Side-chain edits in a minibinder against a RusA-like endodeoxyribonuclease

The target is a RusA-like crossover junction endodeoxyribonuclease from Actinomyces.

Target sequence: MTTNAITTGAGVLVWEAPMRLAAADVLTGNGRDGRREKIRKTRAIRTVAEATARYRRAPHLHRARIVIGVDYPDRRRRDIHNLHWTVKPLVDGLTRAGLLPDDDDRHLDGITLQPSGRLSPKILGQRTYTFHIHVYQEPQP

Starting binder: NPAKAMYQRKAAKHGRRIKELFRLLIEEKNSKKSTIKKMNELPEELAIVIAMKNSMENKVDAMN

Computed backbone of the complex, before any changes:
Amino acid sequence: MTTNAITTGAGVLVWEAPMRLAAADVLTGNGRDGRREKIRKTRAIRTVAEATARYRRAPHLHRARIVIGVDYPDRRRRDIHNLHWTVKPLVDGLTRAGLLPDDDDRHLDGITLQPSGRLSPKILGQRTYTFHIHVYQEPQP
Amino acid sequence: NPAKAMYQRKAAKHGRRIKELFRLLIEEKNSKKSTIKKMNELPEELAIVIAMKNSMENKVDAMN
């Protein structure tokens, strides 16, 4: 029986994991970061994403669609689209862990980034974001 | 500059901790020998120590 309330996406949820980043290491494209700062944040995001995927045993897929829910560190208004700067190195890190053979269009069907409505806690005194990564495996031909 | 040198030492310390954390994550230390909570927090600790290292290096860059 099929309900009309269900989006007809073809993918099956095959893996999910939370990933925390210190708020200081999140990229938003605000123009205040110098070149070295952007490089350090990019590296931080990629490293933590790789560690998360390896530690939580992400599967190895030929194709995937990725949905990321975001917990902010506080209730300030933010433009979620600014976090696409963080999403690129995040997906690079997942790819390094083997989630996908490469992060190009042949293997990545899409990325959706959306607020979760929840707040991210302080961890060891640091404000954080939490990225709730959901990976859907698309049907293979 | 003694402040610069201090930030450089702190960054180096965090760098060594980051390498150790990543080694532990890659070696797949099993939870049988430590609490589940402790093992589940390794990626979070890595993220925080990286942020501490970045903060120290940013401070060094600001002095140049």

Every structure and effect described here comes from computational prediction, not from measurement.

Were the binder to take on I26D, in helix 1, the predicted result would be better binding. Ile26 only grazes the target's Arg54, and Asp26 has no steady partner, so direct contacts do not explain the gain. A negative charge may suit this arginine-rich surface. Elsewhere contacts shift, with the binder's Lys29 gaining a backbone hydrogen bond to the target's Arg57. This variant becomes the current lead.

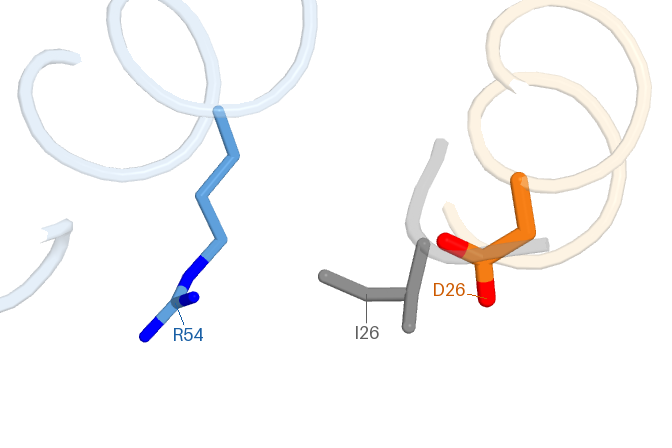
I26D beside the target's Arg54, with the old side chain in gray, the new one in orange and the target in blue. Throughout, dashed lines are the polar contacts of just the one model drawn; the text counts only contacts that most of the models share.

A47K, in helix 2, is predicted to be strongly unfavorable for binding. Ala47 rests against the target's Val48, and with lysine there the binder cannot be placed reliably. A long, charged side chain probably does not fit this snug, nonpolar spot.

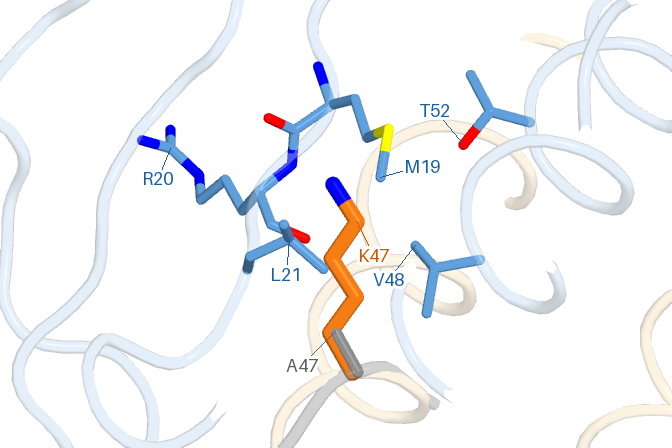
A47K laid onto the earlier pose, with the target's Met19, Arg20, Leu21, Val48 and Thr52.

For K29Y, in helix 1, the computed consequence for complex formation is a gain. Like lysine, tyrosine lies against the target's Tyr55 and bonds through its backbone to Arg57. It also adds packing and a side-chain hydrogen bond with Arg57, a plausible source of the benefit. Tyr29 joins Asp26 in the current lead.

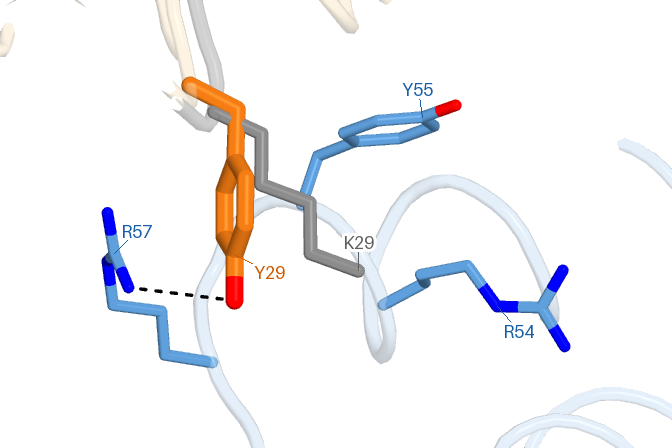
K29Y with the target's Arg54, Tyr55 and Arg57.

With E57D in helix 2, binding would be expected to stay about the same. Either acid sits against the target's Arg40 and forms a salt bridge with it, so charge seems to matter more than reach. The current lead keeps Glu57.

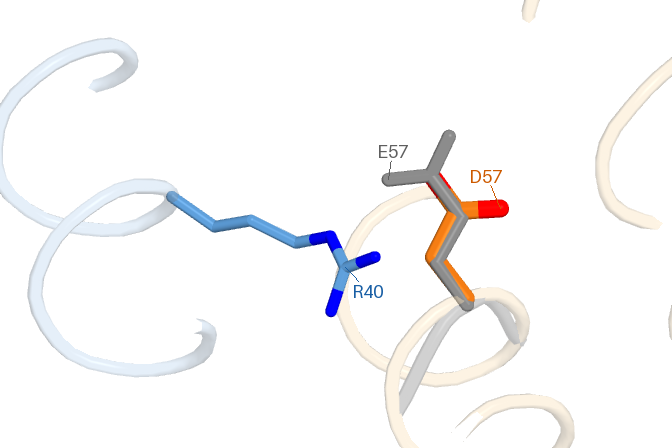
E57D beside the target's Arg40.

Y29H is unfavorable for modelled binding. Histidine preserves the packing against the target's Tyr55 and Arg57, along with the backbone bond, but loses the side-chain hydrogen bond to Arg57. Its smaller ring probably cannot reach as far as the tyrosine hydroxyl.

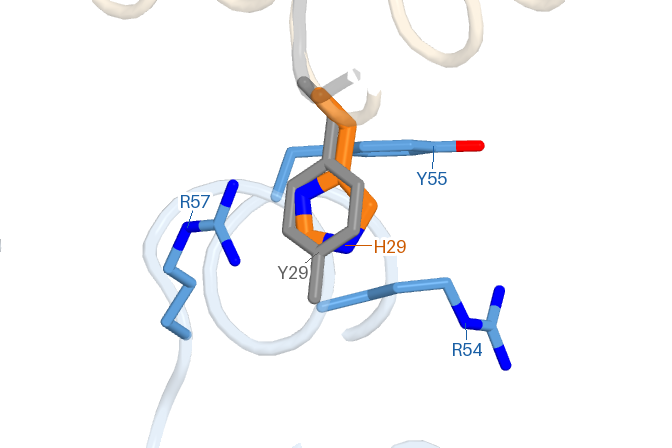
Y29H with the target's Arg54, Tyr55 and Arg57.

The predicted consequence of Y29L is a loss of binding. Leucine still touches the target's Arg57 and keeps the backbone bond, but gives up both the side-chain hydrogen bond and the contact with Tyr55. Nonpolar bulk alone appears insufficient.

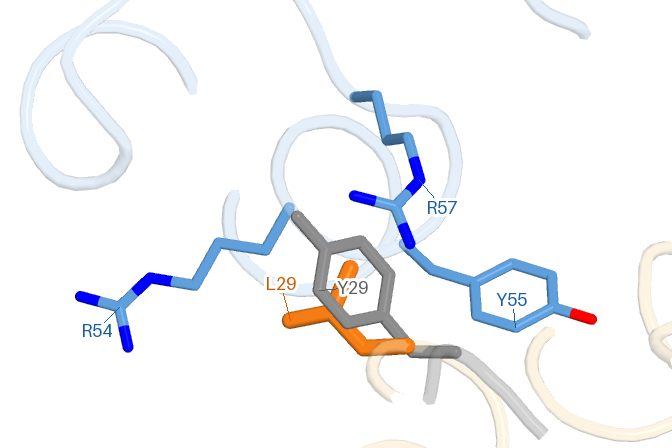
Y29L with the target's Arg54, Tyr55 and Arg57.

Were the binder to carry Y29W, predicted binding would fall sharply. Tryptophan keeps the same contacts as histidine and likewise lacks the side-chain hydrogen bond to the target's Arg57. The contacts do not explain the larger penalty, though the bigger ring may fit awkwardly. Tyr29 stays.

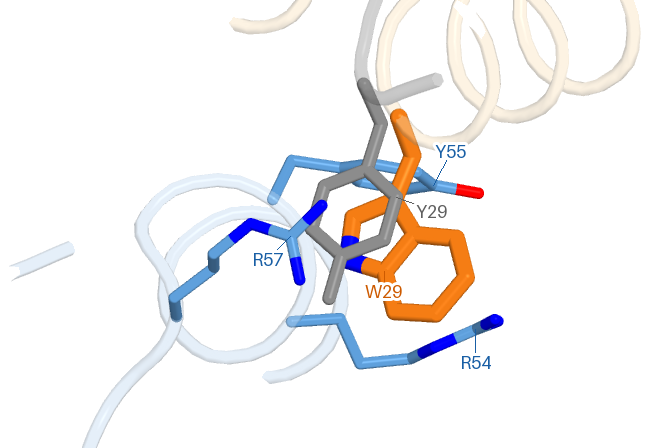
Y29W with the target's Arg54, Tyr55 and Arg57.

F22M, in helix 1, is highly unfavorable for computed binding. Phe22 leans on the target's Thr47 and Tyr55, whereas methionine finds no lasting contact. The binder's Asp26, which lies against Tyr55 in the current lead, loses that packing too. The rigid phenyl ring may help seat this part of the helix.

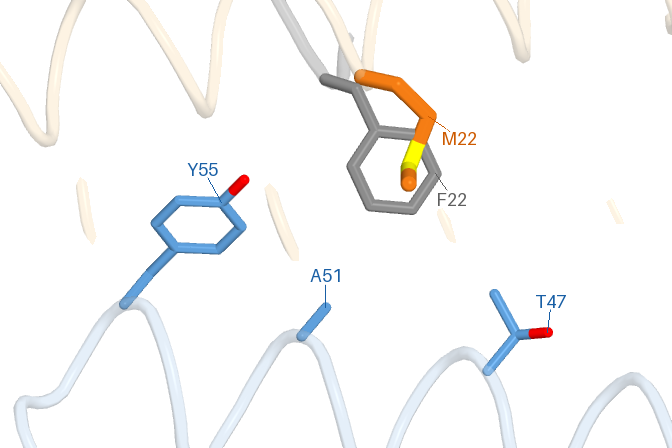
F22M with the target's Thr47, Ala51 and Tyr55.

For N58R, in helix 2, the modelled effect on complex formation is a loss. Asn58 touches the target's Glu37 and hydrogen-bonds to Arg40. Arginine makes salt bridges with the target's Asp25 and Glu37 and bonds to the Ala24 backbone, but puts positive charge near Arg40. The binder's Glu45, Ile48 and Asn54 also lose contacts, and these costs apparently outweigh the new bonds.

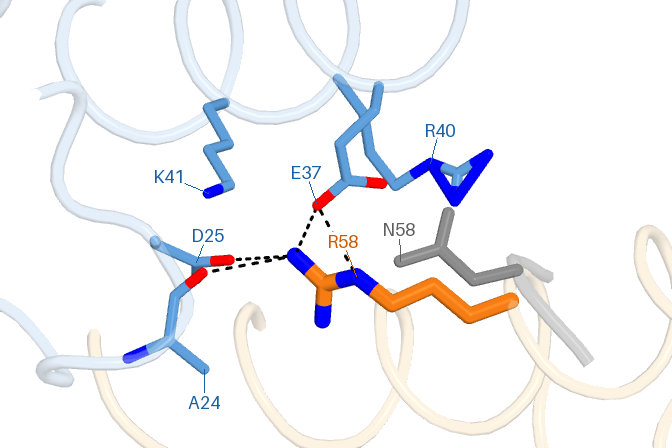
N58R with the target's Ala24, Asp25, Glu37, Arg40 and Lys41.

Introducing A51E into helix 2 would be expected to weaken binding greatly. Ala51 just brushes the target's Ala22 and Asp25, and the glutamate variant yields no trustworthy arrangement of the complex. Crowding and repulsion from Asp25 are both plausible causes.

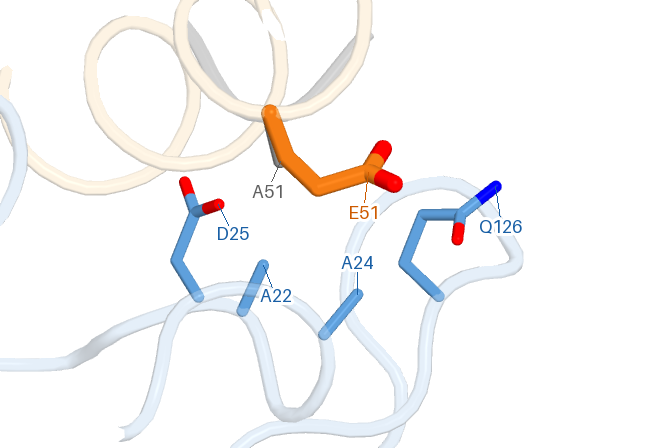
A51E with the target's Ala22, Ala24, Asp25 and Gln126.

N54E, in helix 2, is predicted to be very unfavorable for binding. Asn54 hydrogen-bonds to the target's Asp25 and to the backbone of Arg40, while also nestling against that arginine. Glutamate only skims the target's Arg43 and Thr47. It cannot donate hydrogen bonds as an amide does, and Asp25 may repel it.

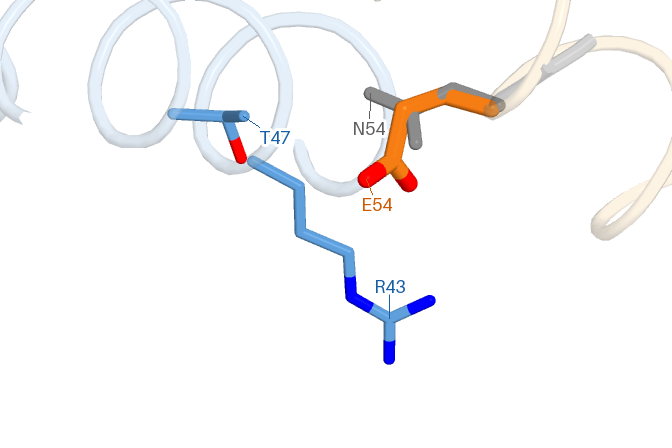
N54E with the old binder laid onto the new pose, near the target's Arg43 and Thr47.

The computed consequence of N54K is a large loss of binding. With lysine replacing the asparagine that links the target's Asp25 and Arg40, the binder's placement becomes uncertain. Since either charge fares badly, the site seems to need a compact, neutral amide.

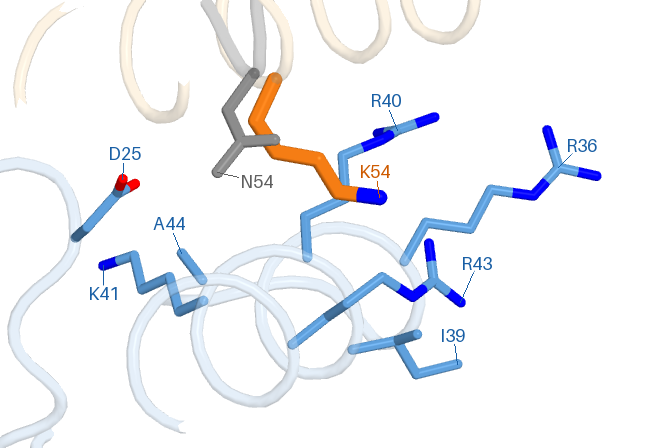
N54K laid onto the earlier pose, among target residues including Asp25, Arg36, Arg40 and Ala44.

Were the binder to adopt F22H, the predicted result would be much weaker binding. Histidine holds neither of phenylalanine's contacts with the target's Thr47 and Tyr55, and the binder's Leu25 and Asp26 also let go of Tyr55. New contacts at the binder's Asn40 and Pro43 do not compensate. Together with the methionine result, this suggests a need for a ring that is also nonpolar.

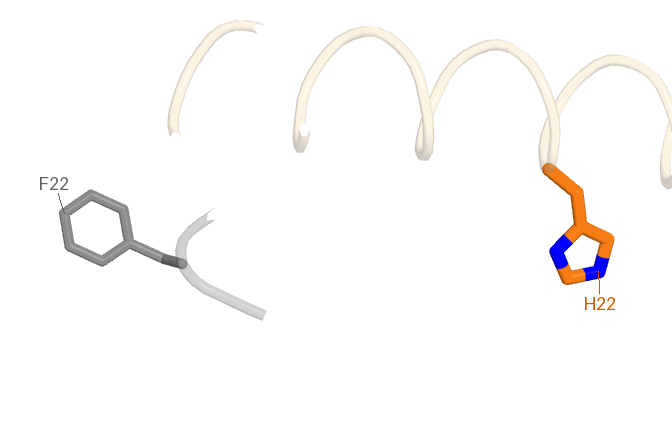
F22H with the old binder laid onto the new pose and no target residue near enough to draw.

L25I, in helix 1, is strongly unfavorable for modelled binding. Both isomers touch the target's Tyr55, but their neighbors rearrange: the binder's Asp26 and Tyr29 lose hold of that residue while Glu28 and Pro43 come against it. Branching closer to the backbone may shift how the helix sits, so even a conservative edit can be costly.

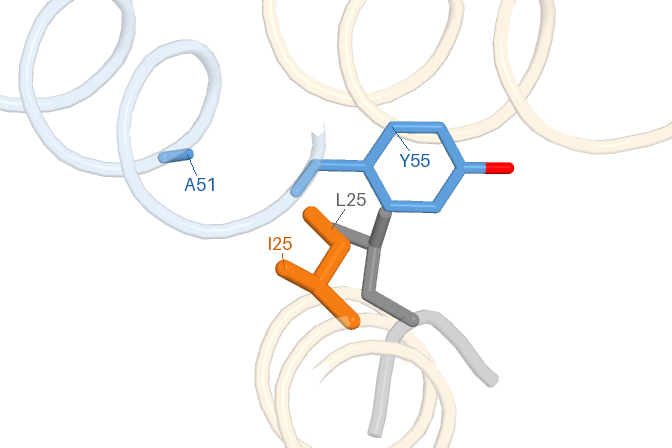
L25I with the target's Ala51 and Tyr55.

For E44T, in helix 2, the predicted consequence for complex formation is a gain. Threonine keeps glutamate's packing against the target's Arg20 and Ile123 but gives up the salt bridge to Arg20. The binder's Asn40, Ala47 and Ala51 gain contacts with the target's Pro18, Leu21 and Asp25, respectively, while its Glu45 leaves the target's Leu124. A shorter side chain may let the helix settle more closely. Thr44 enters the current lead.

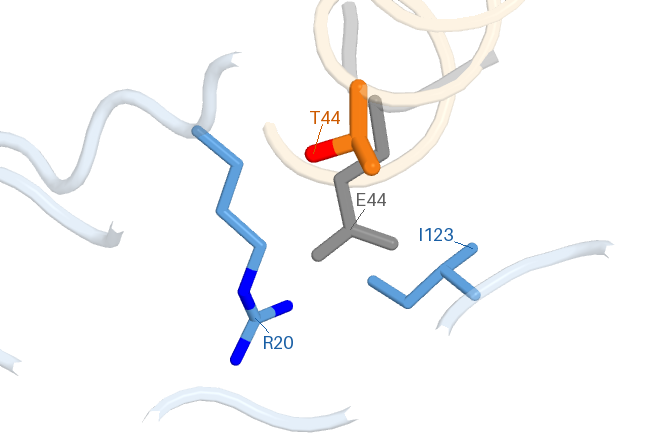
E44T with the target's Arg20 and Ile123.

With A47L, binding would be expected to drop steeply. Ala47 now fits against the target's Leu21 and Val48, and leucine leaves the binder without a dependable docking position. Because a nonpolar replacement fails as lysine does, size is the likely problem.

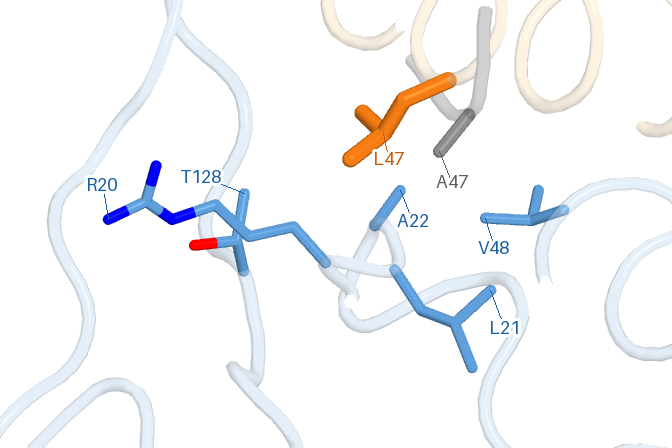
A47L with the target's Arg20, Leu21, Ala22, Val48 and Thr128.

D26F is unfavorable for predicted binding. In the current lead, Asp26 forms a salt bridge with the target's Arg54 and both touches and hydrogen-bonds to Tyr55. Phenylalanine makes only glancing contact with Tyr55, and the binder's Tyr29 loses its side-chain bond to the target's Arg57. As with isoleucine, a nonpolar group seems to suit this site less than a small acid.

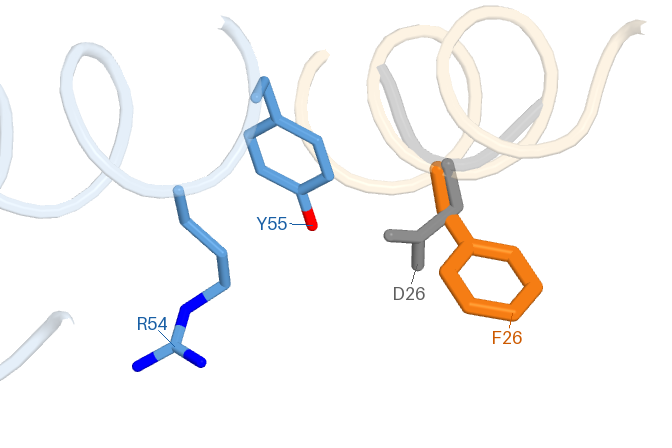
D26F with the target's Arg54 and Tyr55.

The best design overall carries I26D, K29Y and E44T. It is predicted to bind far better than the start, and its interface is modelled with confidence.

Final binder: NPAKAMYQRKAAKHGRRIKELFRLLDEEYNSKKSTIKKMNELPTELAIVIAMKNSMENKVDAMN

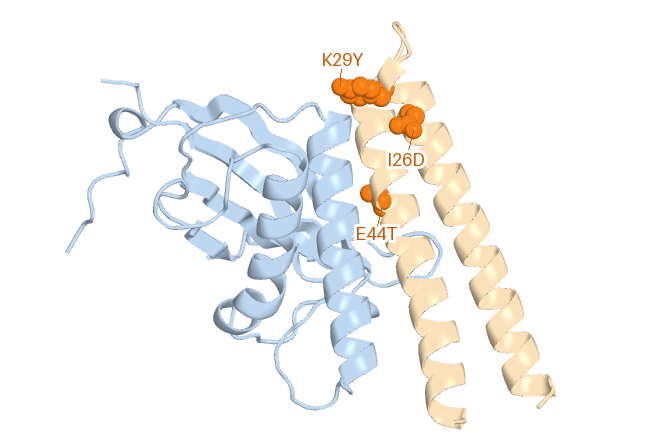
The final complex, with the target in pale blue, the binder in pale orange and the side chains changed by I26D, K29Y and E44T as orange spheres.

On binder helix 1, the predictions favor a cluster around the target's Tyr55: a nonpolar aromatic ring at 22, leucine at 25, a small acid at 26 facing the target's Arg54, and tyrosine at 29 to pack and hydrogen-bond with the target's Arg57. Even similar side chains fare worse at 22, 25 and 29.

On helix 2, they favor compact residues where the binder lies close to the target, namely threonine at 44 and alanine at 47 and 51. The binder's Ile48 and Ile50 supply nonpolar packing, although neither is varied here. Around the target's Asp25 and Arg40, the predictions favor neutral amides at binder positions 54 and 58 and accept either acid at 57, with the unedited Asp61 adding salt bridges. The things to avoid are bulk at 47, a long acid at 51, either charge at 54, and a positive charge at 58 beside the target's Arg40.